# An antibody Fv against a nucleotidyl transferase domain

The starting design is an antibody Fv of 230 residues, set against a largely helical face of its target, a polymerase nucleotidyl transferase domain-containing protein from Pseudomonadota. All structures and binding effects described here are computed predictions rather than measurements.

Target sequence: MKPSVALAANREAIRRVVESHRARNARVFGSVIHGDDTEDSDLDILIDPTPETTLFDIGAIRHELLQLLGVPVDVLTPKALPEKFRATILAEAVPV

Starting design: VH: QVELVQSGAEVKKPGESLKISCKGSGLLFSDYLLGWVRQAPGKGLEWMGIIDFALSEARYSPSFQGQVTISADKSISTAYLQWSSLKASDTAMYYCATIGGSSLGIVYWGQGTLVTVSS VL: DIALTQPASVSGSPGQSITISCTGTSSDIGRDDKVSWYQQHPGKAPKLMIYDVSKRPSGVSNRFSGSKSGNTASLTISGLQAEDEADYYCSSIDFSLEVLVFGGGTKLTVL

Co-folded model of the target and the binder:
Amino acid sequence: MKPSVALAANREAIRRVVESHRARNARVFGSVIHGDDTEDSDLDILIDPTPETTLFDIGAIRHELLQLLGVPVDVLTPKALPEKFRATILAEAVPV
Amino acid sequence: QVELVQSGAEVKKPGESLKISCKGSGLLFSDYLLGWVRQAPGKGLEWMGIIDFALSEARYSPSFQGQVTISADKSISTAYLQWSSLKASDTAMYYCATIGGSSLGIVYWGQGTLVTVSS
Amino acid sequence: DIALTQPASVSGSPGQSITISCTGTSSDIGRDDKVSWYQQHPGKAPKLMIYDVSKRPSGVSNRFSGSKSGNTASLTISGLQAEDEADYYCSSIDFSLEVLVFGGGTKLTVL
Repeated sequence: MKPSVALAANREAIRRVVESHRARNARVFGSVIHGDDTEDSDLDILIDPTPETTLFDIGAIRHELLQLLGVPVDVLTPKALPEKFRATILAEAVPV
Repeated sequence: QVELVQSGAEVKKPGESLKISCKGSGLLFSDYLLGWVRQAPGKGLEWMGIIDFALSEARYSPSFQGQVTISADKSISTAYLQWSSLKASDTAMYYCATIGGSSLGIVYWGQGTLVTVSS
Repeated sequence: DIALTQPASVSGSPGQSITISCTGTSSDIGRDDKVSWYQQHPGKAPKLMIYDVSKRPSGVSNRFSGSKSGNTASLTISGLQAEDEADYYCSSIDFSLEVLVFGGGTKLTVL
């Protein structure tokens, strides 16, 4: 299954998983928003941590989204984006 | 299946630097936080810290903050534990381990790297 | 440092049941159901026996069970066998420090 298909079928559920782990503002970037994802692509999710968000929370988001969607999920924060591409990715990321 | 393979045993002198490695394999490796656990001879398990491969962010137990550096190279699925200046008290077995999913249990353990620091 | 308290040793005879306690605080064991137990035989890496207080990973015998009440978690081993002789460690999460914490370990001797 392509990540774009999994995303389209599950937008609200993805937002709930992210919010249940003390994070917010779930967005998509990468191949899905450029329309060139394949069945081998990851779903690239960008989140905003709160002061309470831990690495354990972010790991749990990745695990639960994999279980929910059945596709590999990469979950990043703005700080984790490569500095060279950060502004571009932030500008083009689309809300889940 | 996740498999963790650690670098070989080390014999060092106080004041020397050291970097040991933990190489992971498996389709789900990126879903795990990778942690380091110390066990001094005849002693219990001590949590040192974790790293998230995707974020390249580490967190340290208070006892180890500033004492070691945890890092990773995602392109070769490898985590590292590094000392800038070893002490005799760093003599221990060091395990890397995965912390799985929302359960946060340590599912897979490396075989251990014995570090001996003596003059 | 050690955040969770375990007895230093426990012993039992083959076929008996034994229980190992693990006491923490309201900020770790008392806060959440993220308690794990590990078995370690001499010279080997630890093995996960129990997670989420009471759940067993695939391949772990149902002789191993876990429970929690307040700030104390317990590992119970029924039908004790010689190969159960090992060190046992509990662990929990301290969410405010963003760390795992281990108990000091319990040496189980099978007599």

Numbering runs sequentially along each chain and follows no antibody scheme.

The Fv gathers around two hydrophobic residues on a target helix, L55 and F56. Heavy-chain L33 and I50 touch both. Heavy-chain D52, E57 and R59 lie against target L55, with D52 also forming a salt bridge to target R62. Heavy-chain I99 and L104 and light-chain I93 surround target F56, while light-chain E98 rests on target T54 and F56 and hydrogen-bonds to the backbone of target L55.

Each candidate is made from the best design so far, called the baseline, and compared with it.

## The heavy-chain loops near target R62 and D74

The first candidate carries heavy-chain D31R, in CDR-H1. The original aspartate only grazes target G59 and L66. With D31R, the predicted association with the target improves, and this becomes the baseline. The arginine forms salt bridges with target D42 and D74, lies against target R62 and hydrogen-bonds to the backbone of target V73. A long, positive side chain probably suits this spot because it can reach two acids that aspartate cannot pair with.

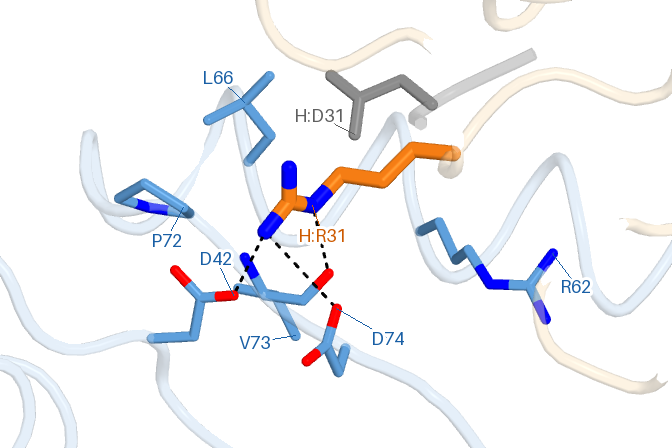
Heavy-chain D31R is shown with the old side chain in gray, the new one in orange, and target D42, R62, L66, P72, V73 and D74 in blue. The close-ups each come from a single predicted structure, whose polar contacts are dashed; only those that persist from model to model count as bonds in the text.

The next candidate pairs heavy-chain A54L, in CDR-H2, with light-chain L100M, in CDR-L3. The alanine brushes target R62, V75, L76 and A80, and the light-chain leucine has no consistent partner. Modelling says the pair strengthens the interface, so both swaps join the baseline. Heavy-chain L54 settles against target R62 and D74, while light-chain M100 just reaches target F56. Fuller packing is a plausible cause, but neither swap is tested alone.

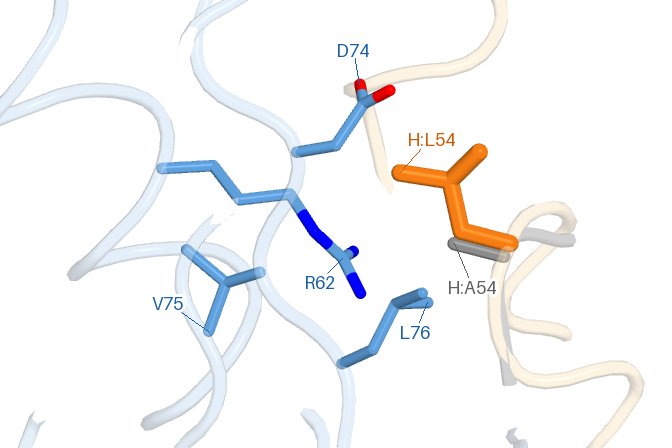
Heavy-chain A54L is shown beside target R62, D74, V75 and L76.

## The first loop of each chain

Light-chain D32N, in CDR-L1, replaces an aspartate that makes no lasting contact with the target. Under this variant, the interaction is expected to be about the same, and the baseline stays. The asparagine finds no partner either, which may be why removing the charge matters little.

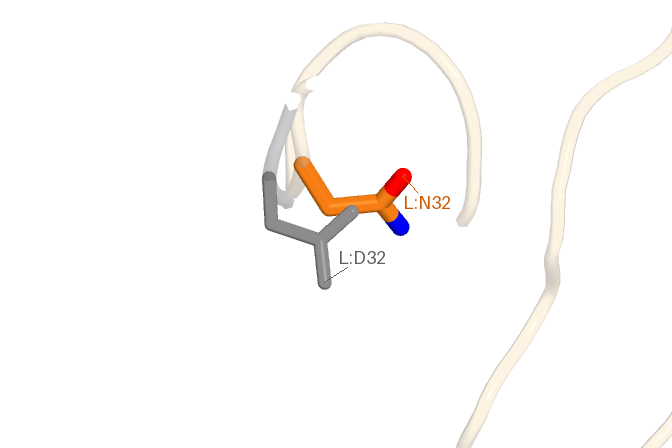
Light-chain D32N is shown with no target residue close enough to draw.

Heavy-chain Y32D and L33F come together in CDR-H1. The tyrosine rests on target H63, and the leucine on target L55 and F56. This variant shows far poorer predicted binding and is set aside. Heavy-chain D32 hardly reaches target H63, while F33 keeps the leucine's partners and adds target G59. Elsewhere, heavy-chain L28 loses target P72, and heavy-chain I50 and E57 lose target L55. Removing one ring may cost packing and adding the other may displace neighbours, but their shares cannot be separated.

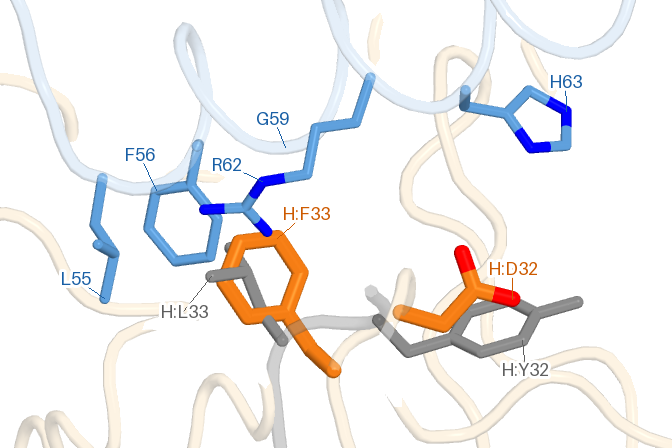
Heavy-chain Y32D and L33F are shown with target L55, F56, G59, R62 and H63.

## CDR-H2 and the patch around target L76

Heavy-chain L55Y changes a leucine nestled against target I58, L76 and A80. With L55Y, the modelled association deteriorates sharply, so leucine stays. The tyrosine keeps target I58 and A80 but trades target L76 for target L55, which heavy-chain E57 no longer touches. A salt bridge also appears between light-chain D32 and target R22. The rigid ring with its polar tip probably fits this aliphatic patch less well than leucine.

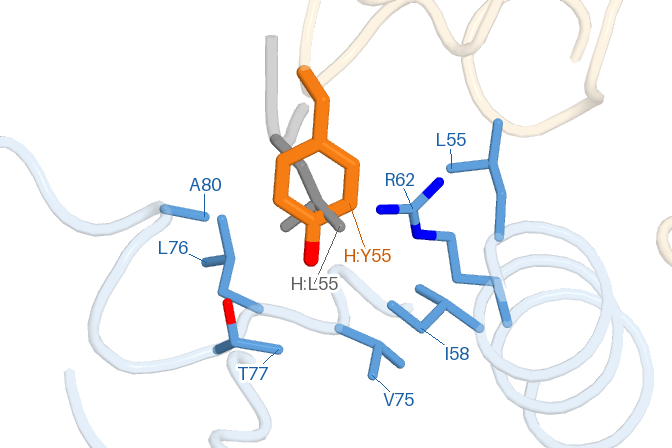
Heavy-chain L55Y is shown among target L55, I58, R62, V75, L76, T77 and A80.

Next door, heavy-chain L54W replaces the leucine lying against target R62 and D74. Modelling says this swap weakens the interface, and it is dropped. Tryptophan keeps both partners and adds target L76, so the contacts alone do not explain the decline. Its ring may be too bulky to sit comfortably.

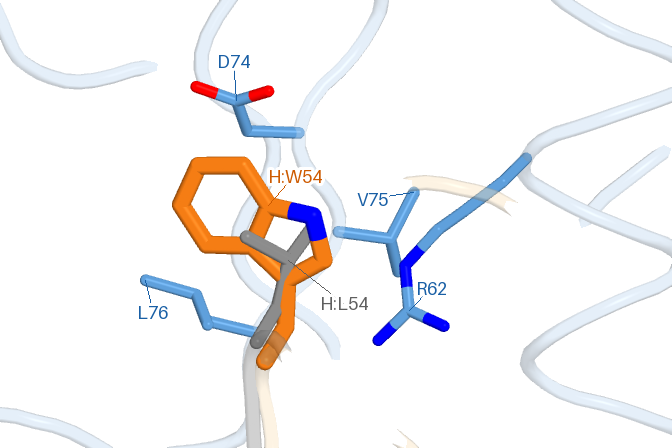
Heavy-chain L54W is shown with target R62, D74, V75 and L76.

## Along the helix, from target L55 to H63

Light-chain V99Q, in CDR-L3, alters a valine at the fringe of target F56. Under this variant, the interaction is predicted to be disfavoured, and valine is retained. Glutamine makes the same glancing contact, and light-chain M100 closes in on target F56. These contacts offer no clear cause, though a polar amide may be poorly accommodated here.

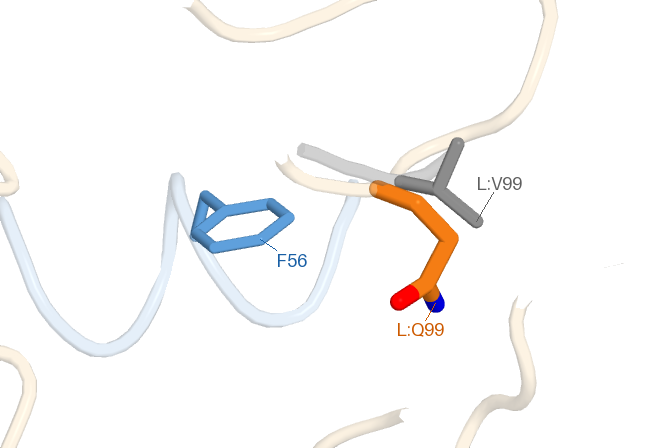
Light-chain V99Q is shown near target F56.

Heavy-chain Y32W enlarges the aromatic residue that rests on target H63. The Y32W variant shows poorer computed binding and is not kept. Tryptophan holds no steady contact with the target, suggesting that the larger ring cannot take up the tyrosine's position.

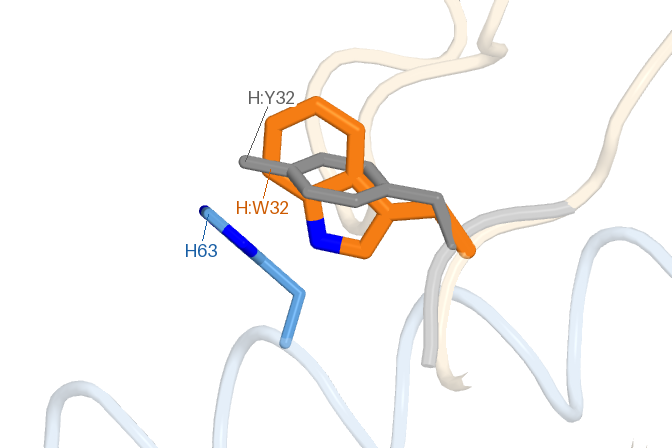
Heavy-chain Y32W is shown with target H63.

Another candidate combines heavy-chain Y32W with light-chain I93L, in CDR-L3. The original residues touch target H63 and F56, respectively. With both swaps, the predicted association deteriorates, leaving the baseline as it is. The tryptophan again loses its partner, the leucine maintains contact with target F56, and light-chain F95 picks up target R22. Since Y32W is unfavourable alone, it may account for the result, and I93L evidently does not rescue it.

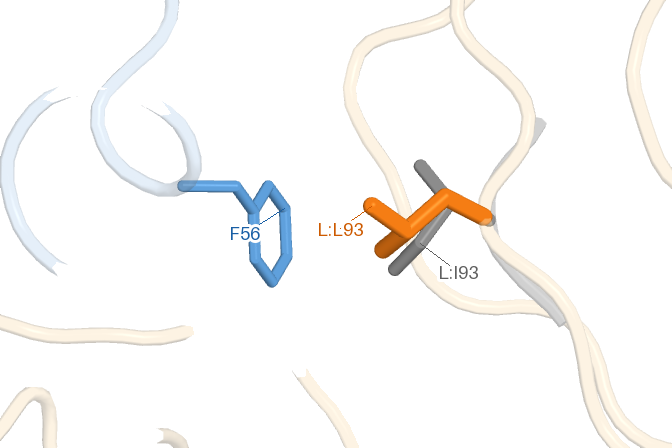
Light-chain I93L is shown against target F56.

Light-chain V99I returns to the valine that skims target F56. Modelling says this swap leaves the interface about as strong as before, and it is not adopted. Isoleucine also only skims the ring, while heavy-chain L28 loses target P72. The extra carbon preserves the nonpolar character but apparently finds nothing useful to fill.

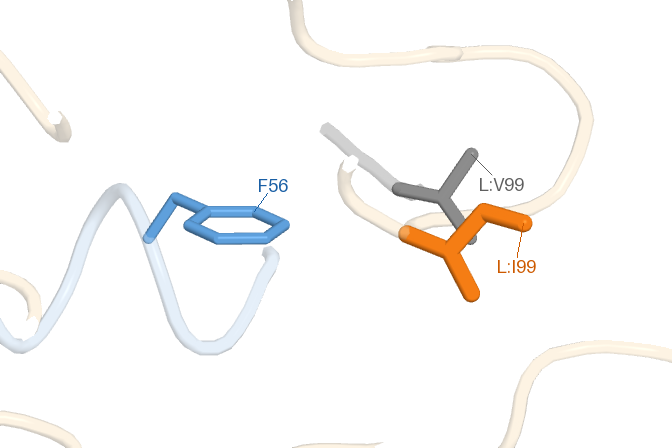
Light-chain V99I is shown near target F56.

Heavy-chain R59Y, in CDR-H2, replaces an arginine lying against target L55. Under this variant, the interaction is predicted to be strongly disfavoured, so arginine stays. Tyrosine still touches target L55, but heavy-chain E57 loses that residue and light-chain E98 loses target F56. Meanwhile heavy-chain L33 gains target G59, and light-chain R31 and D32 form salt bridges with target E52 and R22, respectively. The stiff ring may shift the Fv, with new contacts at the edge failing to repay losses at the centre.

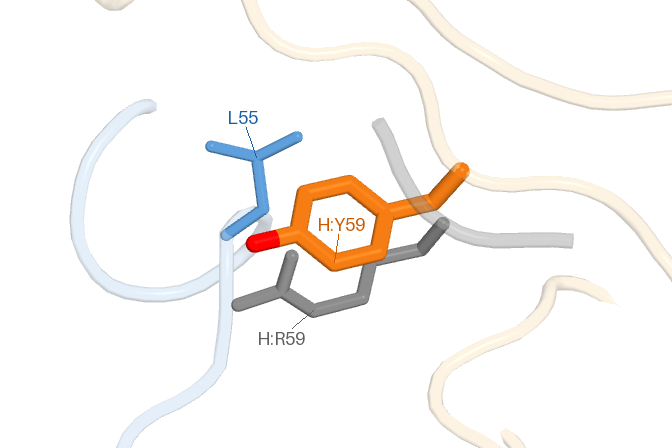
Heavy-chain R59Y is shown with target L55.

## The rim near target E64, L66 and P72

Heavy-chain L28G, in CDR-H1, changes a leucine in contact with target L66 and P72. The L28G variant shows poorer predicted binding and is set aside. Glycine retains only a faint contact with target L66. Lost hydrophobic packing, a more flexible loop, or both could be responsible.

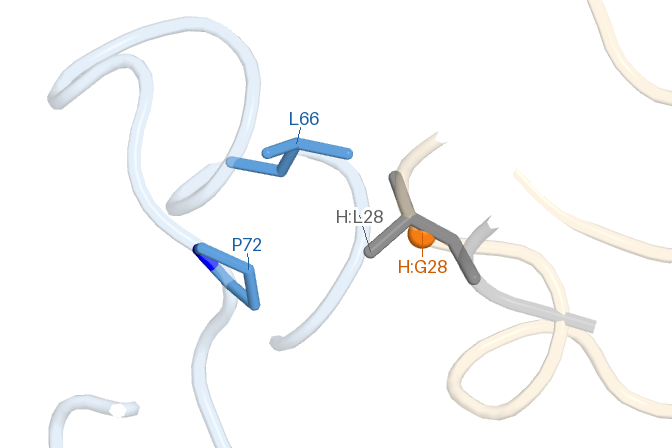
Heavy-chain L28G is shown with target L66 and P72.

Heavy-chain L28N changes the same leucine, this time alongside heavy-chain S102D in CDR-H3, where the serine touches target E64. With these swaps, the modelled association seems to hold, and the baseline is unchanged. The asparagine only brushes target P72, while the aspartate lies against target A60 and H63. A gain at one site may offset a loss at the other, or both swaps may be nearly neutral.

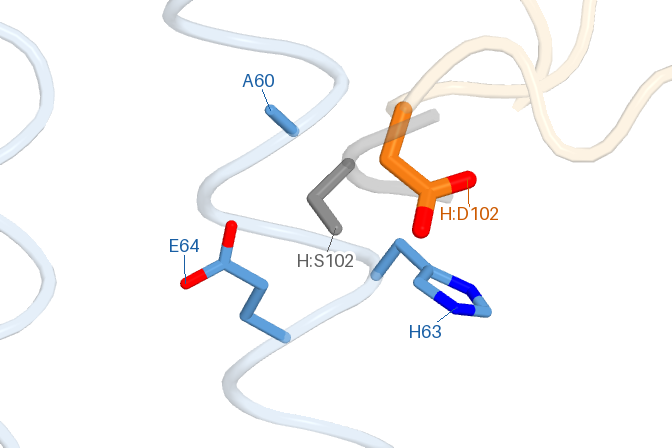
Heavy-chain S102D is shown with target A60, H63 and E64.

## The patch formed by target I58, L76 and A80

Heavy-chain L55G removes the side chain that meets target I58, L76 and A80. Modelling says this greatly weakens the interface, and the swap is dropped. Glycine scarcely reaches target L76 and A80. Heavy-chain L33 also trades target F56 for G59, and heavy-chain I50 loses target L55. The leucine therefore seems both to cover its own patch and to help seat the central contacts.

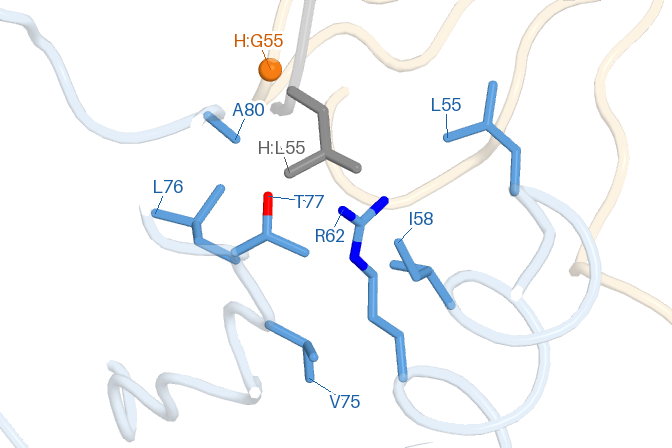
Heavy-chain L55G is shown among target L55, I58, R62, V75, L76, T77 and A80.

Heavy-chain L55W puts tryptophan in place of that leucine, against the same three target residues. Under this variant, the interaction is expected to be strongly disfavoured, and leucine again stays. Tryptophan keeps all three partners, adds target L55 and T77, and hydrogen-bonds to the backbone of target V75. Heavy-chain L54 gains target L76 and light-chain M100 gains target F56, but heavy-chain E57 loses target L55, as it does with tyrosine. Both rings probably crowd that contact, a reminder that touching more residues need not mean fitting better.

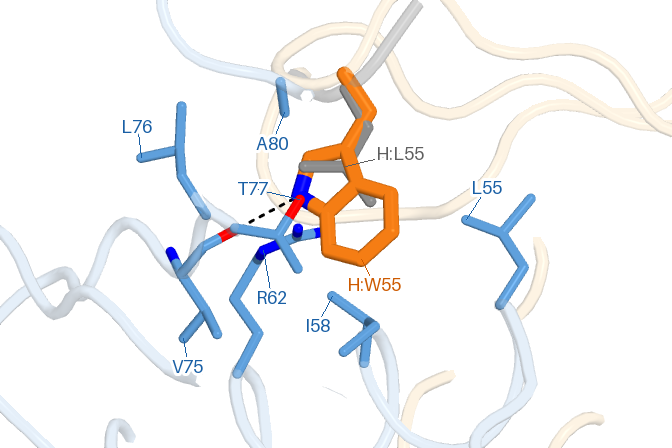
Heavy-chain L55W is shown among target L55, I58, R62, V75, L76, T77 and A80.

## The light-chain edge

Light-chain V99A shortens the valine that lightly contacts target F56. The V99A variant shows essentially unchanged predicted binding and is not carried forward. Alanine still grazes the ring, although heavy-chain I50 loses target L55. Taken with isoleucine and glutamine, this suggests that polarity matters more than size at this position.

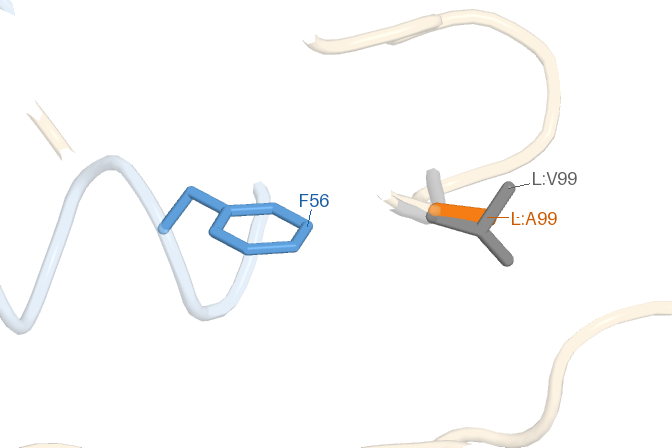
Light-chain V99A is shown near target F56.

Light-chain R31G, in CDR-L1, replaces an arginine that sits close to target R22. With R31G, the predicted association improves, and this candidate becomes the baseline. Glycine has no regular target contact, but CDR-H3 rearranges. Heavy-chain S102 leaves target E64 to lie against target F56 and form a backbone-to-backbone hydrogen bond with it, while heavy-chain L104 moves from target F56 to H63. Relief of repulsion between the two arginines is a likely reason, and the rearrangement may contribute.

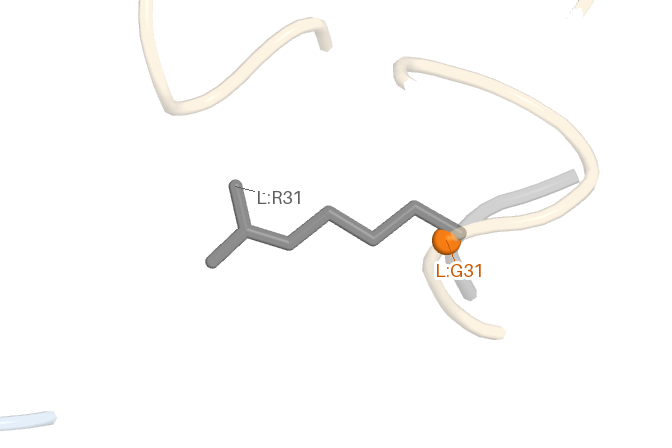
Light-chain R31G is shown with no target residue close enough to draw.

## The interface as a whole

The best design of the series carries heavy-chain D31R and A54L with light-chain R31G and L100M. Its predicted binding is far better than that of the start, and its interface is modelled with confidence.

Final design: VH: QVELVQSGAEVKKPGESLKISCKGSGLLFSRYLLGWVRQAPGKGLEWMGIIDFLLSEARYSPSFQGQVTISADKSISTAYLQWSSLKASDTAMYYCATIGGSSLGIVYWGQGTLVTVSS VL: DIALTQPASVSGSPGQSITISCTGTSSDIGGDDKVSWYQQHPGKAPKLMIYDVSKRPSGVSNRFSGSKSGNTASLTISGLQAEDEADYYCSSIDFSLEVMVFGGGTKLTVL

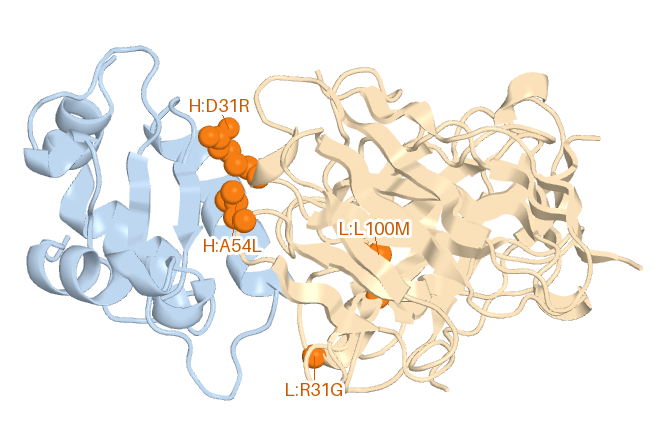
The whole final complex is shown with the target in pale blue, the binder in pale orange and the side chains that differ from the start as orange spheres.

The predictions favour a close, largely nonpolar enclosure of target L55 and F56. Heavy-chain L33, W47, I50 and I99 and light-chain I93 and M100 supply it, bordered by polar heavy-chain D52, E57, R59 and S102 and light-chain E98. Beside this centre, they favour leucine at heavy-chain positions 54 and 55. Position 55 is especially demanding, since glycine, tyrosine and tryptophan all fare far worse.

Around the edge, they favour arginine at heavy-chain position 31, facing target D42 and D74, and glycine over arginine at light-chain position 31, near target R22. Heavy-chain position 28 does better with leucine than glycine, and light-chain position 99 accepts alanine, valine or isoleucine more readily than glutamine. Tyrosine is preferred to tryptophan at heavy-chain position 32, although it is not among the final design's main contacts.

The changes they consistently disfavour are new or larger aromatic rings in CDR-H1 and CDR-H2 and the replacement of packed leucines with glycine. On this surface, they favour moderately sized side chains that preserve the central packing, with complementary charges around it.